The target is a thiol-disulfide isomerase/thioredoxin from Microbulbifer, possibly a single domain of the full protein.

Target sequence: MARESLTAILRVALLWLVAATSGCDSGTESLTDIDGNKIETDGRVLLVNYWAEWCAPCREEIPELNRFAREAEGVLVLGVNYDQLPAEATRKQIKKLGIEFPVLSADPAARWGQARPTVLPSTFVIGVDDRWRATLVGPQTEKSLHATVASLSAEGG

Starting binder sequence: QRRITSSIQTDDNQLIFYDEEGNELIRYNPEPGDFAMILSDGLLYVIRDDKLYLFEDDELKLVA

The predicted pose of the binder on its target:
């Protein structure tokens, strides 16, 4: 007797939840690179690295980031030019610095409710659920990135 | 509890962390090989010698 009443209440509640969440899903702007291409995250952990050409430790970590990006499974490395330069100037710096991972067209911090970093380099760690999990402050190595992703993925799934 | 929302690096490479009201929470002097991170609980963690520490009460405390 009570089983049928509970299922009816749950069905009504689920209808309202679906309508609300549908709006939220469609409202989030896609990530794009500096050429205007859509970034397919494909359920991967995101490492969002803030860099500037004038930042020596940023320049020193780029080879480490490049290696990590090539070898890591389930992780996507994305760059953000801290100076928010126009696309053409950013492309010149990407070439000069040897950045091999995609660089975003705009600063994405607000997507995750985060303030823009004020220490460079800084790297956001974004879970597969598109939620901010950590900010790595200062330069990283391929080894430290593997350890960080493994630790956060195991803790948060 | 007070959550870290911003940070600066001083000229002598000290990292200073602040809450959303601008109150100073932490002054941290990185050692070579340290990797600092702010996790979703708003706290400062440091990896040193392949071990994870929480920065609390002006010291690093090993996290099991």
């Amino acid at each position: 007797m009570a089983r049928e009443s509970l299922t009816a209440i749950l069905r009504v509640a689920l209808l309202w939840l679906v309508a609300a969440t549908s709006g939220c899903d469609s409202g989030t702007e896609s990530l794009t690179d500096i050429d205007g291409n859509k970034i397919e995250t494909d359920g991967r952990v995101l490492l969002v690295n803030y860099w500037a050409e004038w930042c020596a430790p940023c320049r020193e970590e780029i080879p480490e980031l490049n290696r990590f990006a090539r070898e890591a499974e389930g992780v996507l490395v994305l760059g953000v030019n801290y100076d928010q330069l126009p696309a053409e100037a950013t492309r010149k710096q990407i070439k000069k610095l040897g950045i091999e991972f995609p660089v975003l067209s705009a600063d994405p911090a607000a997507r995750w409710g985060q303030a823009r970093p004020t220490v460079l380099p800084s790297t956001f760690v974004i879970g597969v659920d598109d939620r901010w999990r950590a900010t790595l402050v200062g330069p990283q190595t391929e080894k430290s990135l593997h350890a960080t992703v493994a630790s956060l993925s195991a803790e948060g799934g | 509890q007070r959550r870290i929302t911003s940070s600066i690096q001083t000229d002598d490479n000290q990292l200073i962390f602040y809450d959303e009201e601008g109150n100073e929470l932490i002054r941290y002097n990185p050692e070579p090989g340290d990797f600092a991170m702010i996790l979703s609980d708003g706290l400062l963690y440091v990896i040193r010698d392949d071990k994870l520490y929480l920065f609390e009460d002006d010291e690093l405390k090993l996290v099991a």

Every structure and binding outcome described here is computed, and none has been measured.

The binder bearing A36G is predicted to underperform the running best, which for now is the starting design. Neither settles into a reliable pose on the target, so there are no contacts to compare. Position 36 lies in the binder's fourth strand, and the flexibility of glycine may loosen that strand.

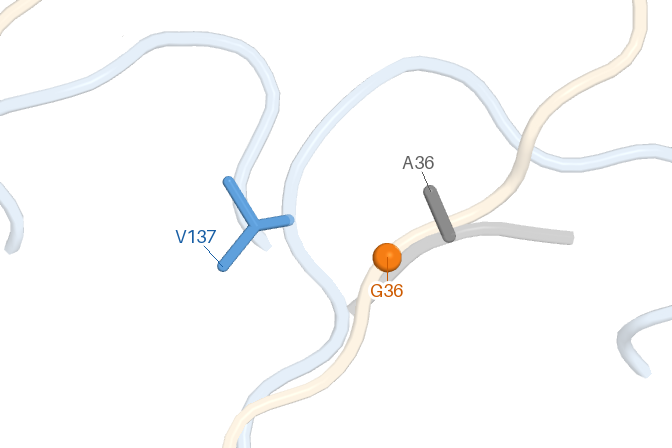
The binder's A36G near target V137, with the old side chain in gray, the new one in orange and target residues in blue. In every panel, a dashed line is a polar contact in that particular model; the description keeps to bonds found in a majority of the models.

With F35Y, the predicted affinity of the binder for the target rises, and this variant becomes the running best. A well-defined complex now appears, with binder Y35, also in the fourth strand, resting against Q140 and T141 in a target loop and S144 in the following helix. The only addition is a hydroxyl, which plausibly suits this polar patch while the ring still offers a broad surface for packing.

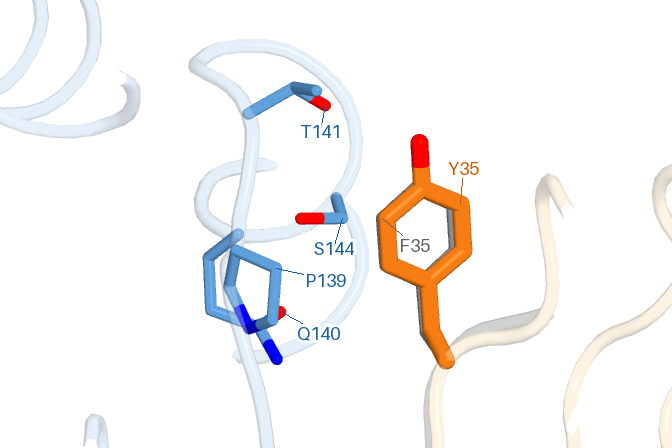
The binder's F35Y beside target P139, Q140, T141 and S144.

Carrying I38T, the binder is expected to bind far worse than the running best. Binder I38 pairs its backbone with target T135 and lays its side chain on V137, joining the fourth strand to a strand of the target. With threonine, the model can no longer place the binder with confidence. Both residues are β-branched and comfortable in strands, so the likely cost is the smaller, more polar side chain next to V137.

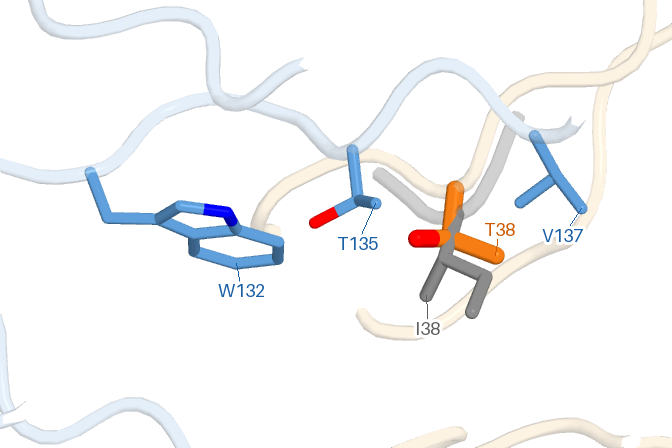
The binder's I38T with target W132, T135 and V137.

As a result of M37N/I38T, much of the predicted affinity toward the target is lost. In the running best, binder M37 lies against target L136, beside the I38 contact with V137. Making both positions polar again leaves no dependable pose. Since I38T does this alone, the variant says little about asparagine at 37.

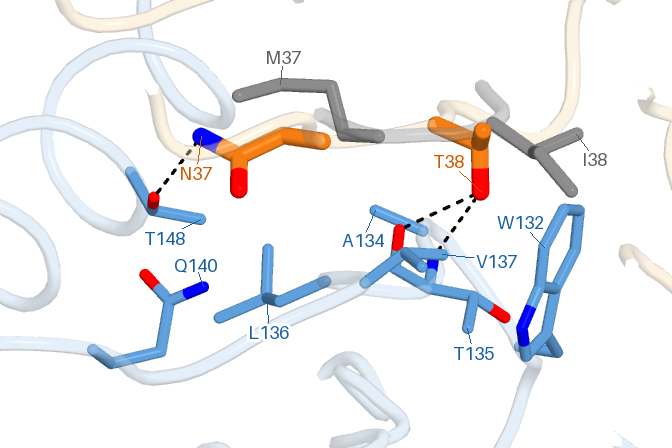
The binder's M37N/I38T with target W132, A134 to V137, Q140 and T148.

The binder bearing Y35S/S40D underperforms the running best in the prediction. Where the tyrosine packed firmly, serine only grazes target P139, Q140 and S144. Binder D40, in the loop after the fourth strand, keeps the packing on target W132 and R133 and the backbone hydrogen bond to R133, and adds a salt bridge to that arginine. Losing the ring seems the likelier cause of the decline, though the two substitutions are not separated.

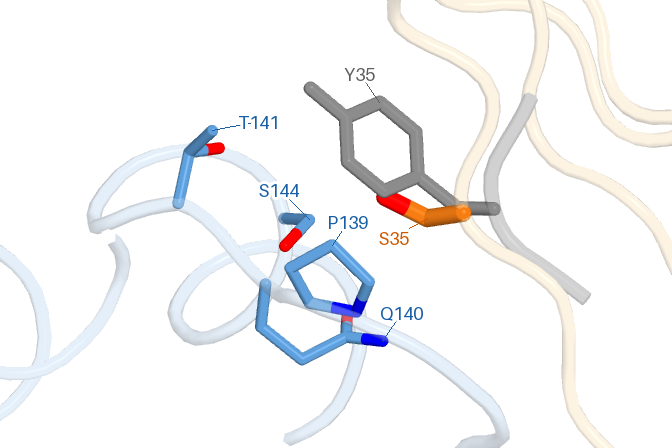
The binder's Y35S facing target P139, Q140, T141 and S144.

With Y35Q, the modelled affinity falls sharply. The contacts of binder Y35 with target Q140, T141 and S144 give way to a complex with no settled arrangement. Glutamine is polar and fairly long, but it is flexible and has no ring, which suggests that polarity alone is not enough here.

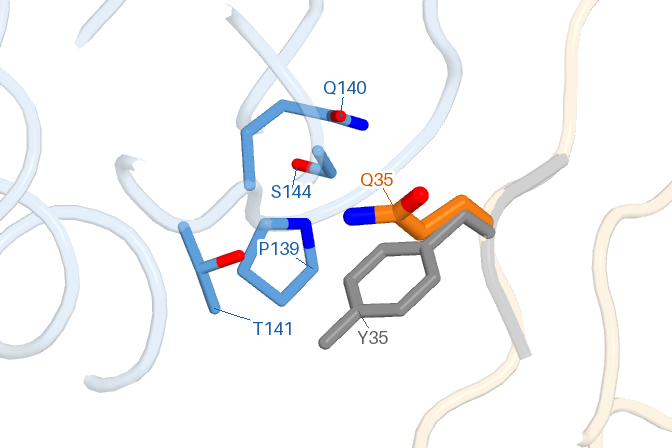
The binder's Y35Q, laid onto the earlier design's pose, near target P139, Q140, T141 and S144.

Carrying A36P, the binder is predicted to bind far better, and it takes over as the running best. Proline keeps the backbone hydrogen bond that alanine made to target V137 and also packs against that valine. Having no amide hydrogen, it must make the bond through its carbonyl. Other contacts form too: binder M37 reaches target T148, L39 reaches L152, and L52 reaches S151, all on one target helix. Proline often disrupts strands, but here it may fix the backbone in a shape that seats the binder against both the target strand and the helix.

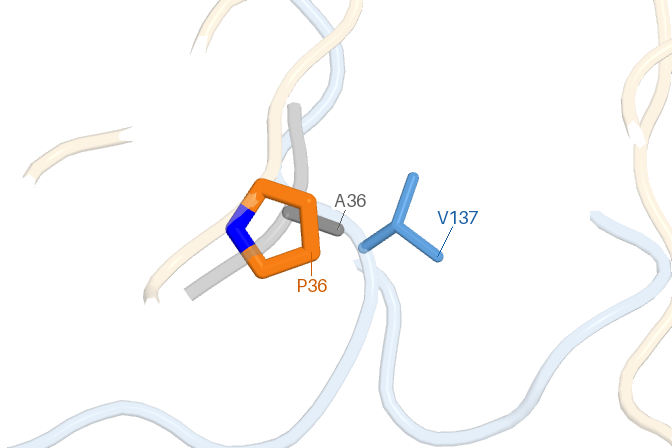
The binder's A36P next to target V137.

As a result of P36I/I47V, computed affinity drops a long way. Isoleucine at 36 retains both the hydrogen bond and the packing with target V137, while the shorter valine at 47, in the binder's fifth strand, loses its hold on target A147. Binder M37 also leaves target T148, and L39 leaves A134 and L152. Either the lost rigidity of proline or the shortened side chain at 47 could unseat the binder from the helix.

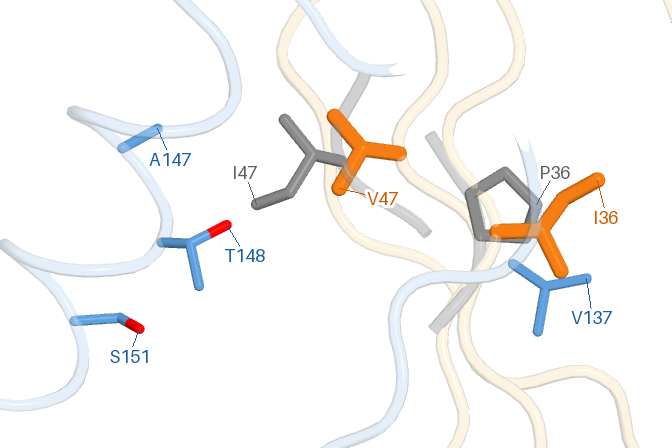
The binder's P36I/I47V with target V137, A147, T148 and S151.

The binder bearing Y45I is predicted to fall short of the running best. Neither residue at this fifth-strand position touches the target consistently, yet binder M37 loses target T148, and L39 loses A134 and L152. The effect looks indirect, perhaps because the tyrosine supports the neighboring side chains that do make contact.

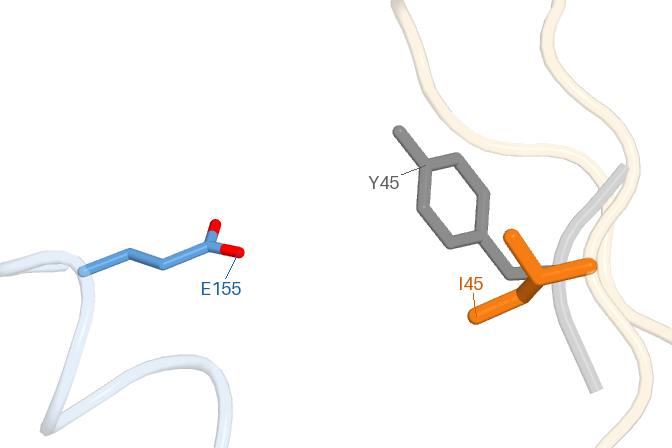
The binder's Y45I near target E155.

With I38V/L39E, the predicted affinity falls, and the binder docks differently. The backbone at binder position 38 pairs with target L120 instead of T135, and the valine packs on V137 and G138. Binder L39 had occupied a nonpolar site at target A134 and L152, whereas the glutamate lands on target P57, close to the like charge of E60. A carboxylate would suit the old site poorly and may be repelled in the new one, but the valine could share the blame.

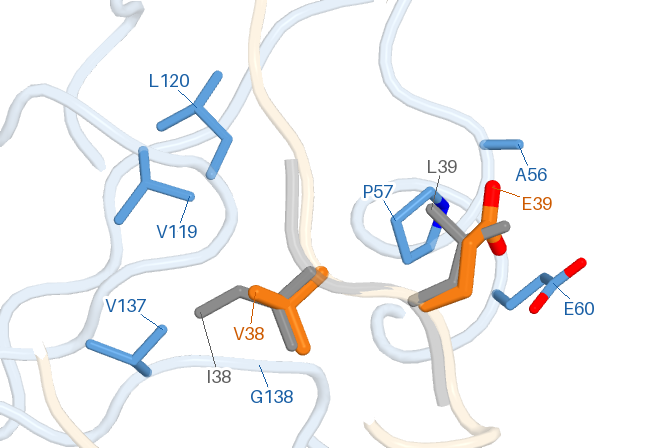
The binder's I38V/L39E, with the old binder laid onto the new pose, among target A56, P57, E60, V119, L120, V137 and G138.

Carrying L39Y, the binder is expected to bind about as well as the running best, which stays in place. The pose changes here too, with the tyrosine lying on target A56 and P57 instead of A134 and L152. The ring may be too bulky for the leucine's site while finding comparable packing elsewhere. A similar outcome therefore need not mean a similar interface.

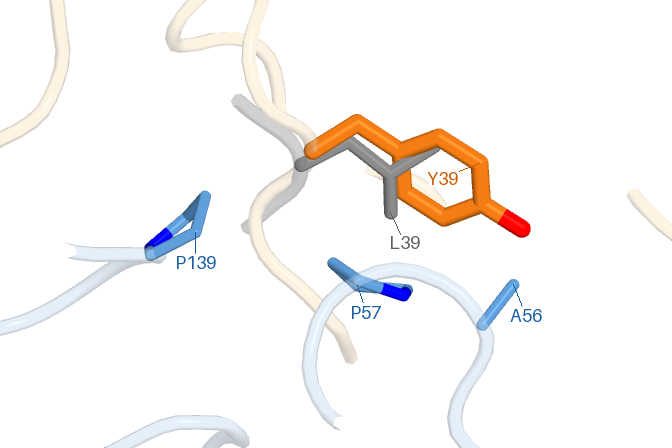
The binder's L39Y, with the old binder laid onto the new pose, near target A56, P57 and P139.

As a result of Y35H, predicted affinity toward the target is lost. Histidine still rests on target S144 and makes a hydrogen bond to the backbone of P139, but it gives up the tyrosine's packing on Q140. The new bond apparently does not compensate for the smaller ring.

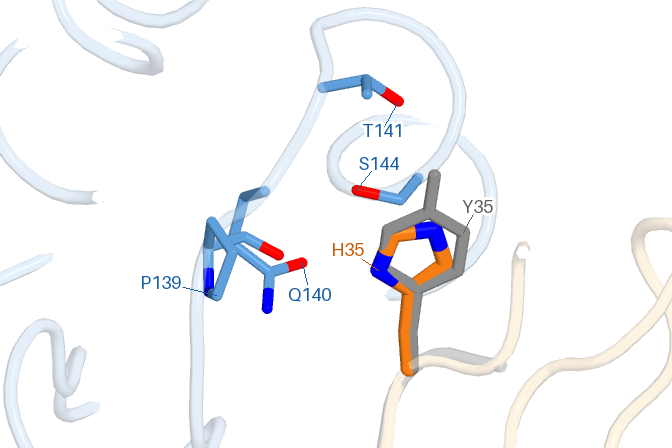
The binder's Y35H beside target P139, Q140, T141 and S144.

The binder bearing F17I is predicted to underperform the running best by a wide margin. F17, in the binder's second strand, only brushes target V137, and isoleucine makes no lasting contact. So small a change at the interface does not explain the result, and the phenylalanine may matter more to the binder's own core.

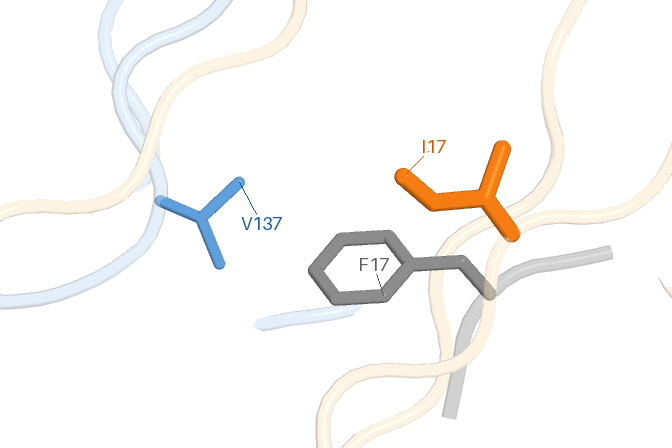
The binder's F17I near target V137.

With S7A/F55Y, the modelled affinity rises, making this variant the running best. Position 7, in the binder's first strand, hydrogen-bonds to target T118 through its backbone, so alanine preserves the bond. Position 55, in the sixth strand, has no persistent target contact as either residue. Elsewhere, binder D50 gains packing on target K143, while P36 loses its packing on V137. These shifts do not clearly account for the gain, and neither substitution can be credited alone.

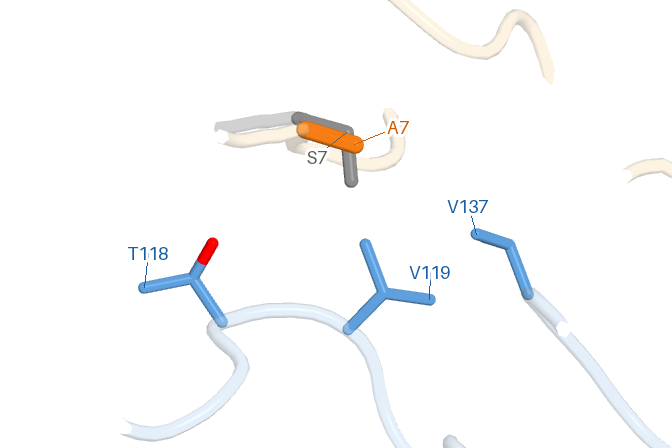
The binder's S7A with target T118, V119 and V137.

Carrying M37Y, the binder is predicted to bind far worse than the running best. The methionine bridges target L136 in the strand and T148 in the helix, but tyrosine touches only L136. Binder P36 regains its packing on target V137, while L39 comes away from A134 and L152, and D50 no longer packs against K143. A rigid ring probably cannot fit this space as a flexible methionine does, and so shifts the binder off the helix.

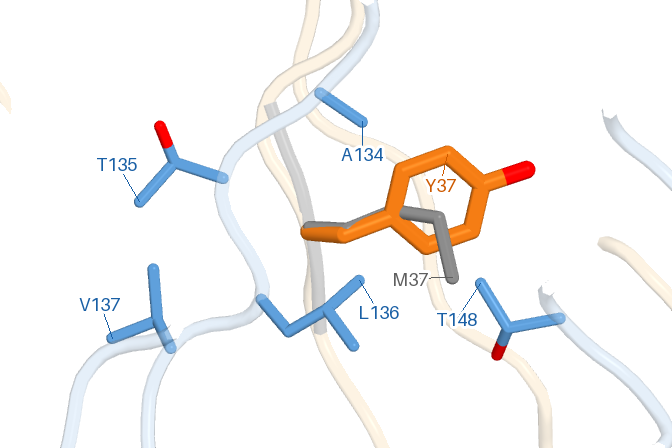
The binder's M37Y with target A134 to V137 and T148.

As a result of S40W, predicted affinity is neither appreciably gained nor lost, and the running best keeps its serine. Tryptophan in this binder loop likewise packs on target W132 and R133 and preserves the backbone hydrogen bond to R133. Serine, aspartate and tryptophan all hold these contacts, suggesting that the backbone does most of the work.

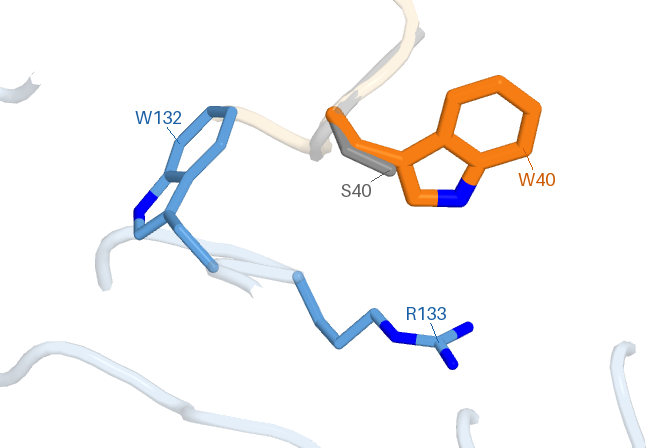
The binder's S40W against target W132 and R133.

The binder bearing L15Y/L52F performs much like the running best in the prediction, and the pair is not carried forward. Tyrosine at 15, in the binder's second strand, packs on target V137 as leucine did. Phenylalanine at 52, in the sixth strand, keeps target S151 and extends to E155. Both sites seem to have room for a ring without rewarding it, unless opposing effects cancel.

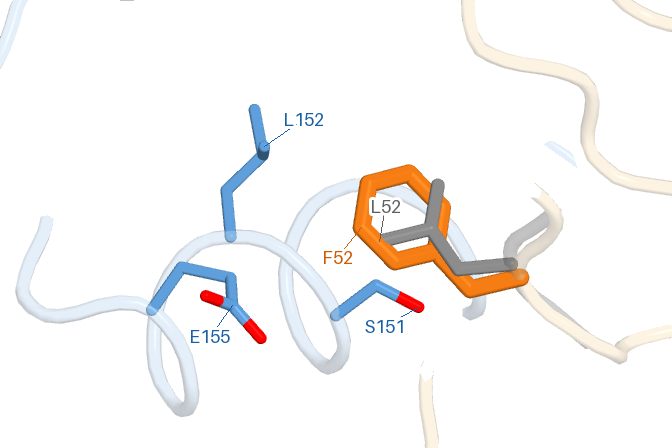
The binder's L52F beside target S151, L152 and E155.

With D50P, the computed affinity of the binder falls. D50, in the loop between the binder's fifth and sixth strands, packs on target K143 and A147 and forms a salt bridge with the lysine, and proline keeps none of this. Binder D49 takes up a salt bridge to K143, L15 gains target V119 and I47 gains T148, but M37 loses T148 and L52 loses S151. Proline probably reshapes the loop, and the substitute charge pair does not appear to restore the fit.

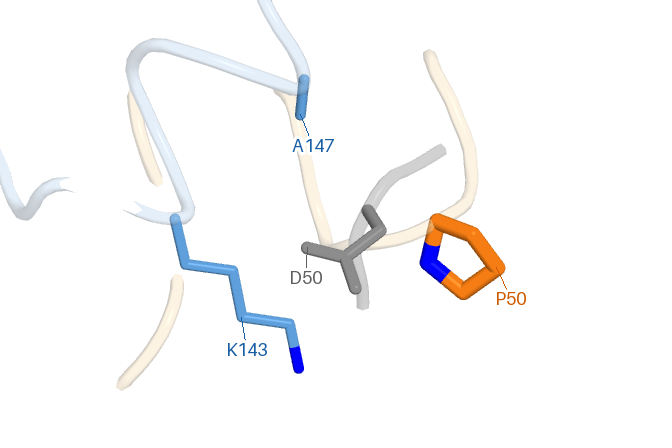
The binder's D50P near target K143 and A147.

The best design overall carries S7A/F35Y/A36P/F55Y. It has a confidently modelled interface and is predicted to bind far better than the starting design.

Final binder sequence: QRRITSAIQTDDNQLIFYDEEGNELIRYNPEPGDYPMILSDGLLYVIRDDKLYLYEDDELKLVA

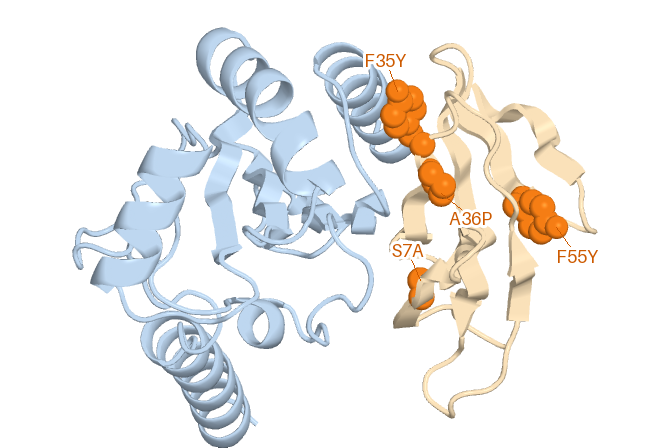
The final complex, with the target in pale blue, the binder in pale orange and the side chains that differ from the start as orange spheres.

For this target, the predictions favor a binder strand that pairs with the target's R133 to V137 strand, through backbone hydrogen bonds from binder positions 36, 38 and 40, while nonpolar side chains reach the adjacent helix. They prefer tyrosine at 35 for the polar patch at target Q140, T141 and S144, and proline at 36. Position 37 is best served by a flexible methionine across target L136 and T148, position 38 by isoleucine on V137, and position 39 by leucine on A134 and L152 if this pose is to hold. Binder I47 and L52 extend the contact along the helix, and the acidic D50 meets target K143. On the other flank, binder A7, Q9 and L15 engage target T118, V119 and V137, respectively.

The predictions appear tolerant of larger side chains at binder positions 15, 40 and 52. They disfavor dropping either the ring or the hydroxyl at 35, glycine at 36, tyrosine at 37, polar or charged residues in the nonpolar run from 37 to 39 (shown in isolation only at 38), and proline at 50. They also favor keeping the aromatic F17 and Y45, which scarcely touch the target but may hold the binding surface in shape.